Side-chain changes in a minibinder modelled against a DinB family protein

Target, a DinB family protein from Streptomyces varsoviensis: MAELPARCRGLLAGHTGYERHPDLGWTPAGYVSHITDNLRNWAERLAGARLSGAVDVPGYDPDLVAEGRSYNRIAPAAALWSLERAADAWASSVTAALDAGTVLRHAERGAQRAEDVARNNAHDGHHHLWDIQRILRYAGRPKV

Starting binder, 71 residues: SAEEQLEKLKKEVKAMLDFLGYDGDSMPEGLPAEQAALAVGNLMPEEAGIKFVQKVLKKVEEIEEAEEEKS

Modelled complex:
């Protein structure tokens, strides 16, 4: 997880960050902004479970959030800066949850240990790295 | 001047970072006020972040409208 901001920065280097793929809903910088939202939400869920035992986290509509936060208009420098901050906050949150032996209780998924949440978030982050790569490969295809 | 008002607005955006516990001086140089607001809003819960960005964008629009009326 700590290497995720550096990987995103490396992928976007030399690119506008506003490229589009017809099958994907957001720009590369927009996907960076989305990773930030996921990390922040899960950091809050872990902190809530650790401090109060609360595990009820309402769902959100990612398309409505993307529109409201302007994922498709955020500049790469702004999105990457935010991701770096969210990754640091996430690392602190997961460390505290691991030290406390925090368990999230989910109505449909059952008990989730902090280790499982961290592993799933790393997987989701890498999935969005693939979304960014897919957009950039499409935009960089030769026209000759 | 519009430039002075926009710079004051960017300082308000950076002050929100201090409230949230972040170092505002680490933000990239040269971001316009609206991009700085998008970055800060991304570190806030969705509803609060969206409202914060909307407030900043409205102020930018007001500053630009006032400058146009001087011409």
């Amino acid at each position: 997880m700590a290497e995720l901001p550096a990987r995103c920065r490396g992928l976007l280097a030399g690119h506008t960050g506003y490229e589009r793929h017809p099958d994907l809903g957001w720009t590369p910088a927009g996907y960076v902004s989305h990773i930030t939202d996921n990390l922040r939400n899960w950091a809050e869920r872990l902190a809530g479970a650790r401090l109060s035992g609360a595990v009820d986290v309402p769902g959100y509509d990612p398309d409505l959030v993307a529109e409201g936060r302007s994922y498709n208009r955020i500049a790469p420098a702004a999105a990457l800066w935010s991701l770096e901050r969210a990754a640091d906050a996430w690392a602190s949150s997961v460390t505290a949850a691991l030290d406390a032996g925090t368990v999230l209780r989910h109505a449909e998924r059952g008990a989730q240990r902090a280790e499982d949440v961290a592993r799933n978030n790393a997987h989701d982050g890498h999935h969005h790295l693939w979304d960014i790569q897919r957009i950039l490969r499409y935009a960089g295809r030769p026209k000759v | 001047s519009a430039e002075e008002q926009l710079e004051k607005l960017k300082k308000e955006v950076k002050a929100m970072l201090d409230f949230l516990g972040y170092d505002g001086d680490s933000m990239p140089e040269g971001l316009p006020a609206e991009q700085a607001a998008l970055a800060v809003g991304n570190l806030m819960p969705e509803e609060a972040g969206i409202k914060f960005v909307q407030k900043v964008l409205k102020k930018v629009e007001e500053i630009e409208e006032a400058e146009e009326e001087k011409s």

The site was largely helical. On the target it comprised a polar patch around Ser33, Asp37 and Arg40, a stretch from Val65 to Ala75, and a helix bearing Ala78, Trp81, Ser82 and Arg85. All structures and binding effects described here were computed, and none was measured. Each variant was built on the running best, initially the starting binder, and compared with it.

M44Y replaced a binder loop methionine whose backbone hydrogen-bonded to target Arg40 and Arg69. Predicted binding was essentially unchanged, and the change was not kept. Tyrosine retained only the Arg69 bond, while binder Glu34 gained a salt bridge to target Arg73. Contact through the backbone may leave this side chain some freedom.

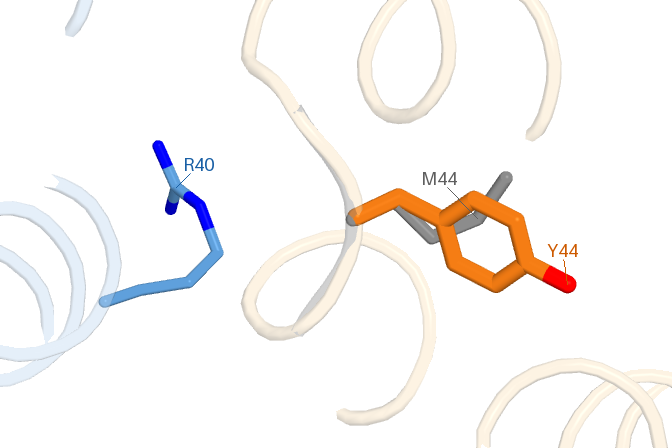
M44Y beside target Arg40, with the old side chain gray, the new one orange and target residues blue, as in all close-ups. Dashes in these pictures mark polar contacts in a single prediction; some don't hold up in repeat predictions, and the text doesn't count them.

L17F/M44F changed the same methionine together with Leu17, which lay against target Trp81 from the binder's first helix. The pair was computed to be unfavorable. Both phenylalanines preserved the earlier contacts, but binder Asn42 lost its hydrogen bond to the backbone of target Ser33. Added bulk may have shifted the binder, though neither change was isolated.

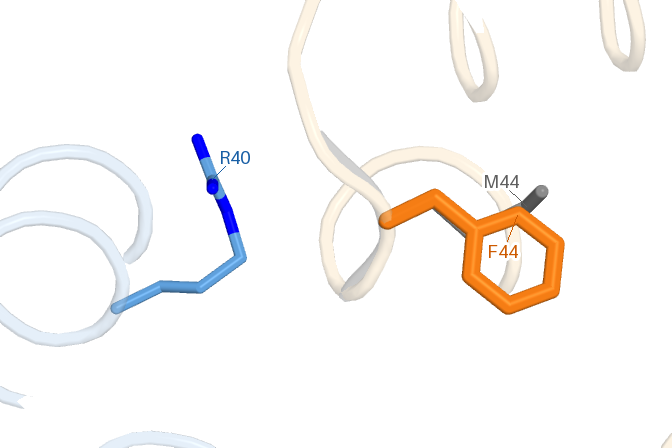
M44F with target Arg40.

M27F altered a binder loop residue resting on target Trp81. It was predicted to be neutral and was not adopted. The phenylalanine only grazed the indole, suggesting that close packing from this position mattered little.

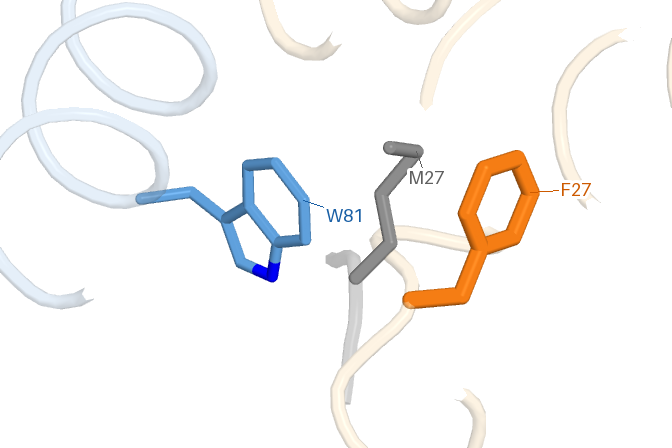
M27F with target Trp81.

N42W replaced an asparagine in the binder's second helix that hydrogen-bonded to target Ser33 and Asp37, bonded through its backbone to Arg40, and fitted against Thr36 and Ser82. Predicted affinity was far lower. The variant could not be placed reliably on the target, probably because an indole is too large for this polar niche.

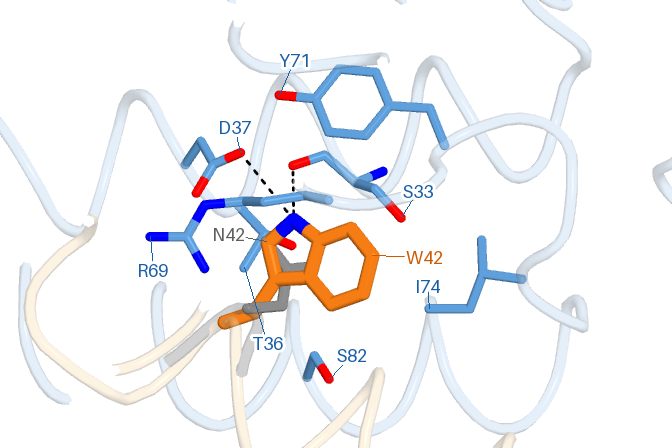
N42W among target residues including Ser33, Thr36, Asp37 and Ser82.

L43F changed the neighbouring binder leucine, which nestled against target Trp81, Ser82 and Arg85. It was predicted to be strongly deleterious. The ring additionally reached target Arg40 and Ala86, but binder Asn42 no longer packed against target Ser33. A larger side chain may have crowded the site despite touching more of it.

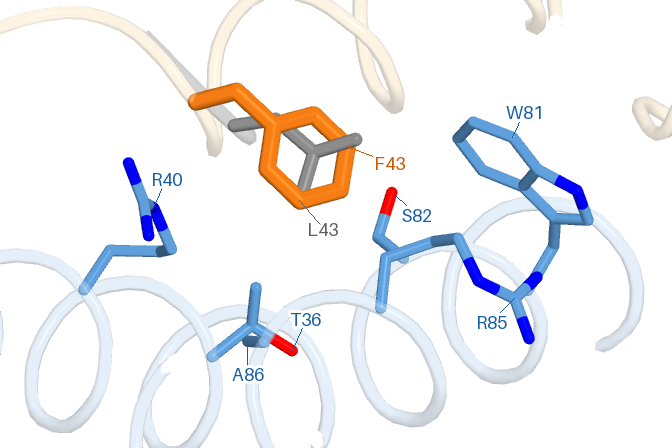
L43F with target Arg40, Trp81, Ser82, Arg85 and Ala86.

Q35E/G49P combined changes in the binder's second and third helices. Gln35 had hydrogen-bonded to the backbone of target Arg73 and Ala75 and lain against Ile74 and Ala75, while Gly49 just brushed Arg69. Predicted binding was sharply reduced, and no dependable binding arrangement emerged. Glutamate lacks the amide's hydrogen-bond donor and proline disrupts helices, so either could have been responsible.

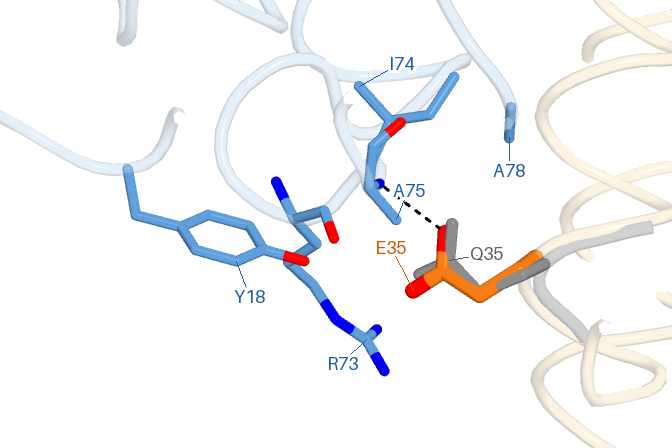
Q35E with target Arg73, Ile74 and Ala75.

L17W/L43T replaced two binder leucines adjoining target Trp81, the latter also touching Ser82 and Arg85. The combination was expected to reduce affinity. Trp17 still met target Trp81, but Thr43 fell short of Arg85, and binder Ser26 and Asn42 lost hydrogen bonds. New contacts with target Arg73 and Gly68 apparently did not compensate, and the two changes could not be separated.

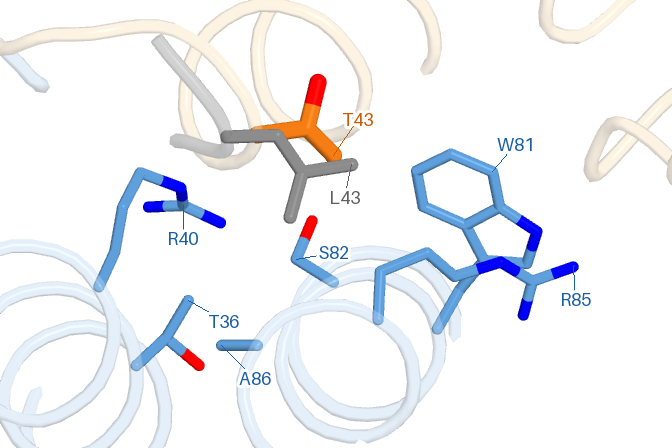
L43T with target Trp81, Ser82 and Arg85.

G49R gave a long, charged side chain to the binder position that had skimmed target Arg69. Predicted affinity was lower. Arg49 formed a salt bridge with target Asp37 but sat near the positive Arg40, and binder Glu46 lost its salt bridge to target Arg40 and hydrogen bond to Asn41. The new ion pair seemingly cost more than it supplied.

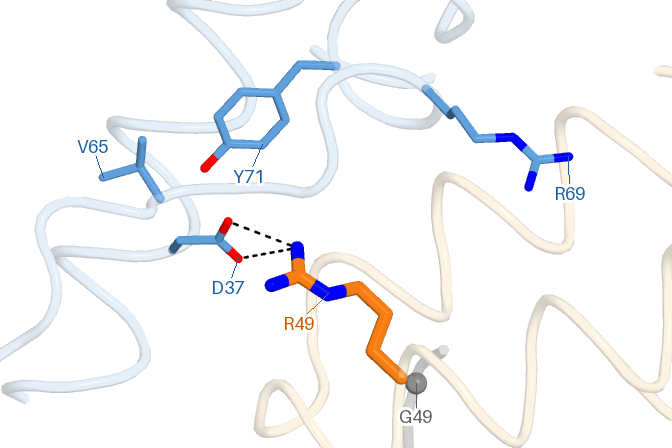
G49R with target Asp37, Val65 and Arg69.

L20I/M27L changed binder Leu20, a first-helix residue without lasting target contact, and Met27, which rested on target Trp81. Predicted binding was improved, and this variant became the running best. Ile20 stayed off the target and Leu27 remained on Trp81. Binder Gln54 gained a hydrogen bond to the backbone of target Gly68, and Glu46 escaped the like charge of target Asp37, although Ser26 lost its side-chain bond to Trp81. A subtle repositioning may explain the gain, which could not be assigned to either change.

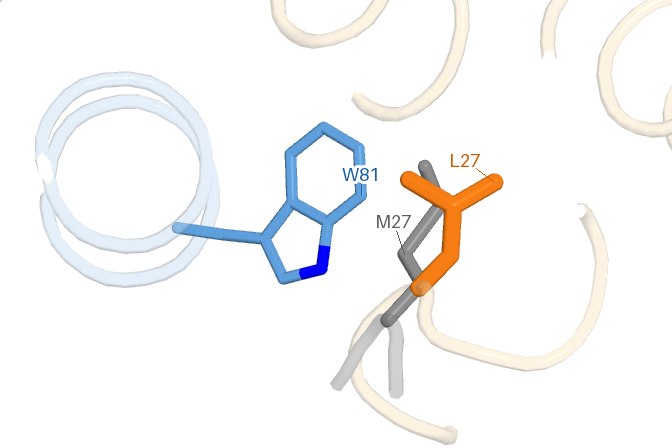
M27L with target Trp81.

Q35V removed the binder amide that bonded to the backbone of target Arg73 and Ala75. The change was computed to be highly unfavorable. Valine made only glancing contact with target Ala75 and Ala78. Glutamine's reach and hydrogen bonding thus appeared necessary to hold this target loop.

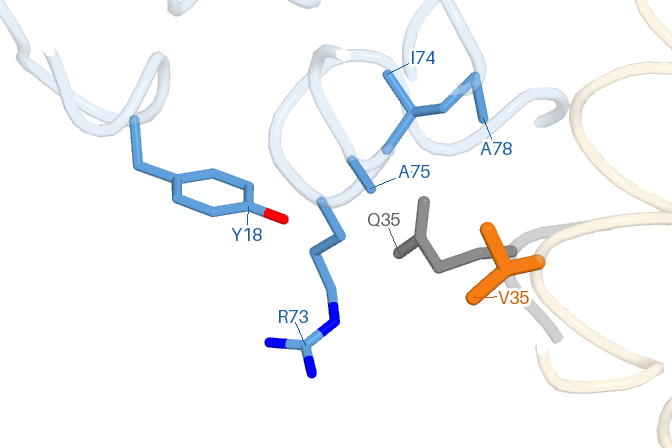
Q35V with target Arg73, Ile74, Ala75 and Ala78.

N42T shortened the binder side chain that hydrogen-bonded to target Ser33 and Asp37. Predicted binding was reduced. Threonine kept only the packing against target Thr36 and the backbone bond to Arg40. Although polar, it probably could not reach the asparagine's partners.

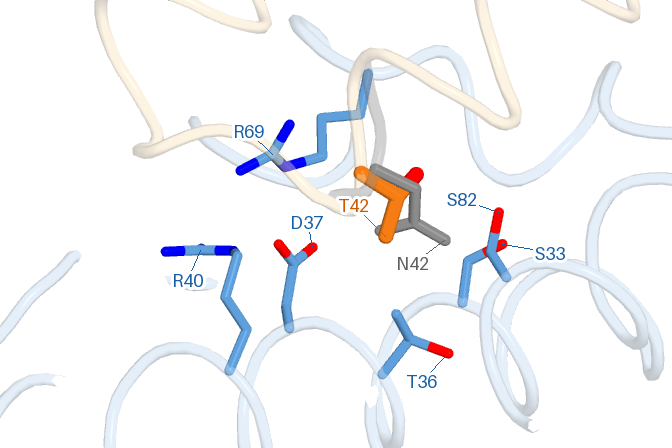
N42T with target Ser33, Thr36, Asp37 and Arg40.

L27G removed a binder side chain lying on target Trp81. Predicted affinity was about the same, and Leu27 was retained. The backbone of Gly27 took over the hydrogen bond to Trp81 from that of binder Ser26, and binder Asp25 formed a salt bridge with target Arg85. The loop seemed able to rearrange and offset the lost packing.

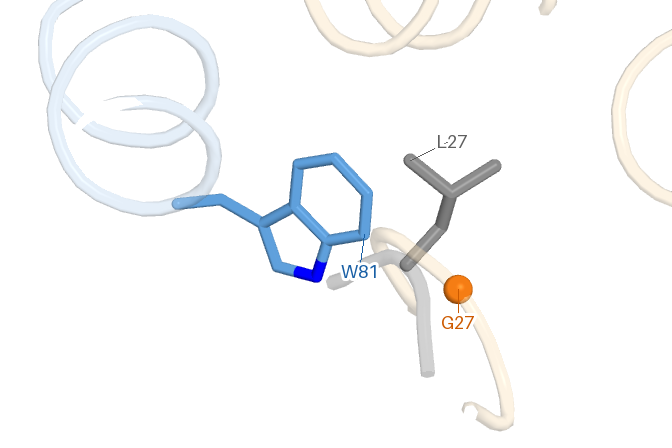
L27G with target Trp81.

L43N substituted an amide of similar size for the binder leucine against target Trp81, Ser82 and Arg85. It was expected to reduce affinity greatly. Asn43 hydrogen-bonded to target Ser82 but left Trp81, while binder Asn42 lost its bond to the target Ser33 backbone and Glu46 its salt bridge to Arg40. With the phenylalanine result, this suggested a need for both nonpolar character and the proper size.

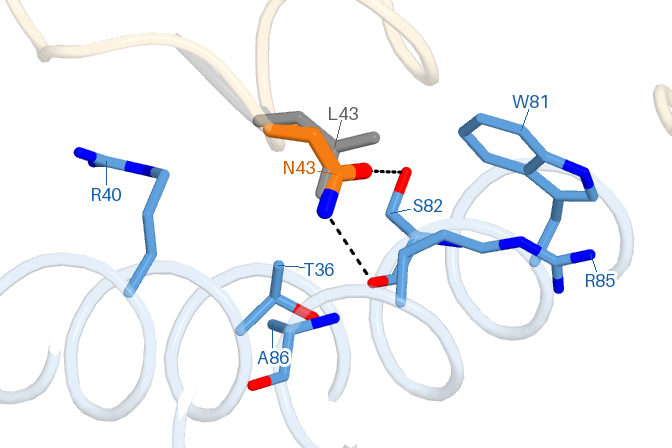
L43N with target Trp81, Ser82 and Arg85.

F19A/E46T changed binder Phe19, which had no persistent target contact, and third-helix Glu46, which paired with target Arg40, hydrogen-bonded to Asn41 and touched Val65. The variant was predicted to be neutral and was set aside. Ala19 remained away from the target, while Thr46 hydrogen-bonded to target Arg40 and Arg69 and still touched Val65. These bonds may have stood in for the salt bridge.

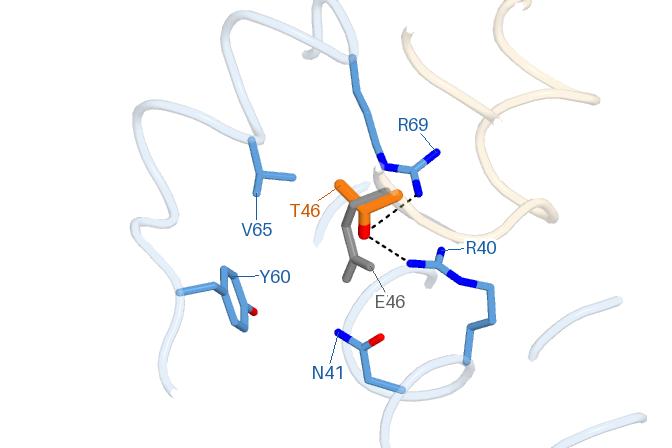
E46T with target Arg40, Asn41, Val65 and Arg69.

L31V shortened a binder loop residue that covered target Ala78. The change was predicted to be deleterious. Valine made no sustained contact with the target, suggesting that leucine's length was needed to reach so small a side chain.

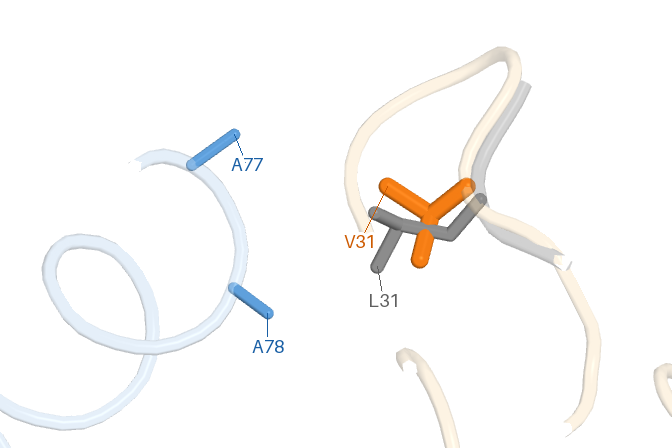
L31V with target Ala77 and Ala78.

P45I/L57Y altered binder loop residue Pro45, lightly touching target Arg40, Glu44 and Arg69, and third-helix Leu57, lightly touching Arg73. Predicted affinity was much lower, and the modelled complex was too uncertain to interpret. The faint original contacts did not explain this. Proline may have shaped the turn into the third helix, but an effect of the tyrosine could not be excluded.

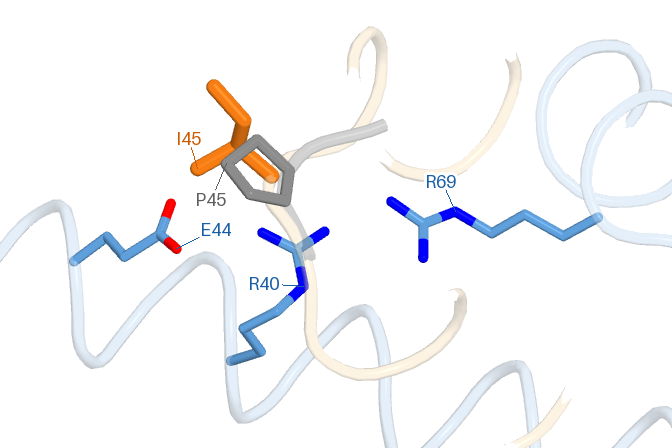
P45I with target Arg40, Glu44 and Arg69.

N42H placed an imidazole where the binder asparagine bonded to target Ser33 and Asp37. It was computed to be unfavorable. Histidine kept the bonds to those side chains and reached target Arg69, but lost the bond to the Ser33 backbone. Binder Leu43 also left target Ser82, and Glu46 released Arg40 and Asn41. The ring probably displaced its neighbours in a niche better sized for asparagine.

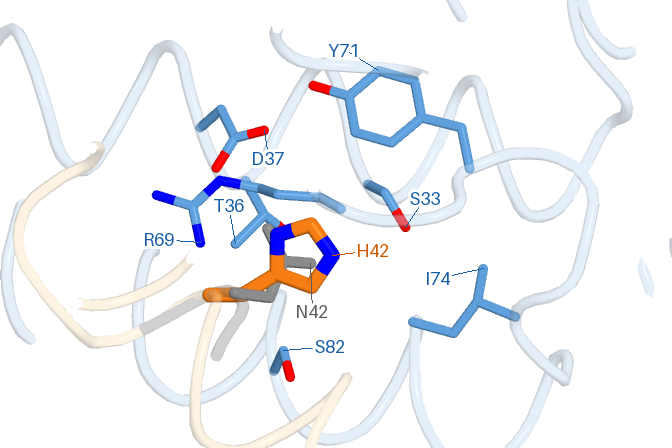
N42H with target Ser33, Thr36, Asp37, Arg69 and Ser82.

L17A trimmed the binder's first-helix leucine that lay against target Trp81. It was expected to enhance affinity, and the variant became the running best. Alanine scarcely met the indole, but binder Tyr22 now packed against it, and Ser26 gained hydrogen bonds to target Trp81 and Arg85. The smaller residue may have let the binder loop settle closer, consistent with the poorer predictions for the paired variants carrying aromatics here.

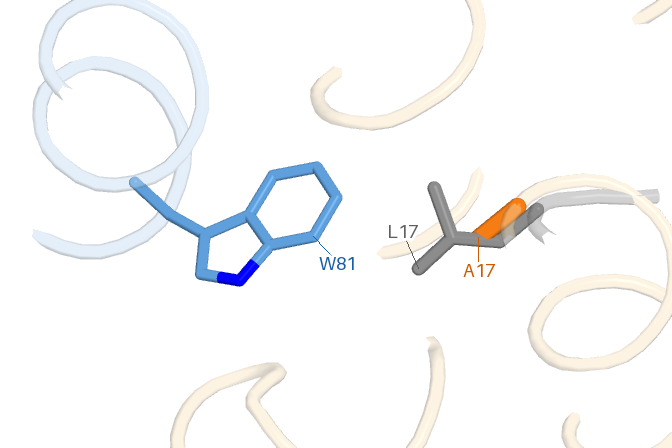
L17A with target Trp81.

L27Y/I50M changed binder Leu27, on target Trp81, and third-helix Ile50, on target Gly68. Predicted binding was reduced. Both new residues kept those partners, while binder Pro28 lost contact with target Ala77 and Leu38 gained contact with target Arg73. These small shifts did not clearly account for the result or implicate either change.

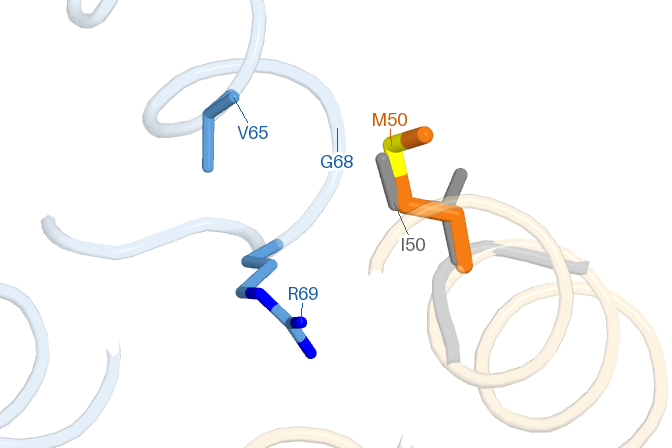
I50M with target Val65, Gly68 and Arg69.

The best design overall carried L17A/L20I/M27L. Its predicted affinity was far higher than that of the starting binder, and its interface was modelled with confidence.

Final binder: SAEEQLEKLKKEVKAMADFIGYDGDSLPEGLPAEQAALAVGNLMPEEAGIKFVQKVLKKVEEIEEAEEEKS

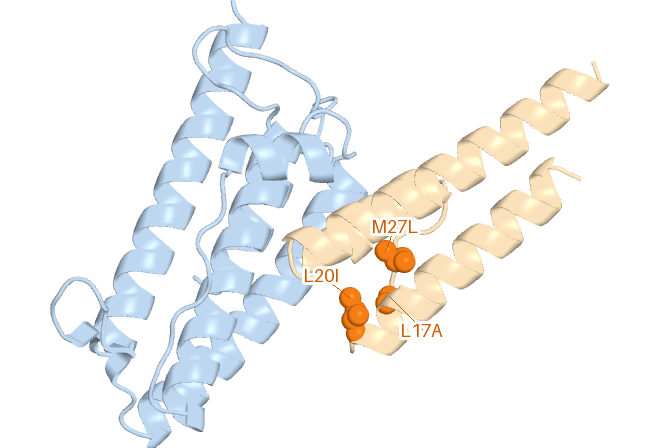
The final complex, with the target pale blue, the binder pale orange and side chains differing from the start as orange spheres.

The predictions favored a binder anchored by Gln35, Asn42 and Leu43. Position 35 called for a long amide to bond with the backbone of target Arg73 and Ala75, position 42 for a compact amide at target Ser33 and Asp37, and position 43 for a medium-sized aliphatic group against target Trp81, Ser82 and Arg85. Leucine at binder position 31 was preferred for reaching target Ala78, and alanine at 17 apparently left room for Tyr22 and Ser26 to engage target Trp81. Binder positions 27, 44 and 46 tolerated some substitutions. The predictions argued against enlarging, shortening or changing the polarity of the anchors, and against arginine at binder position 49, near target Arg40. Proline at 49, replacement of Pro45 and aromatics at 17 also warranted caution, although each was tested only alongside another change.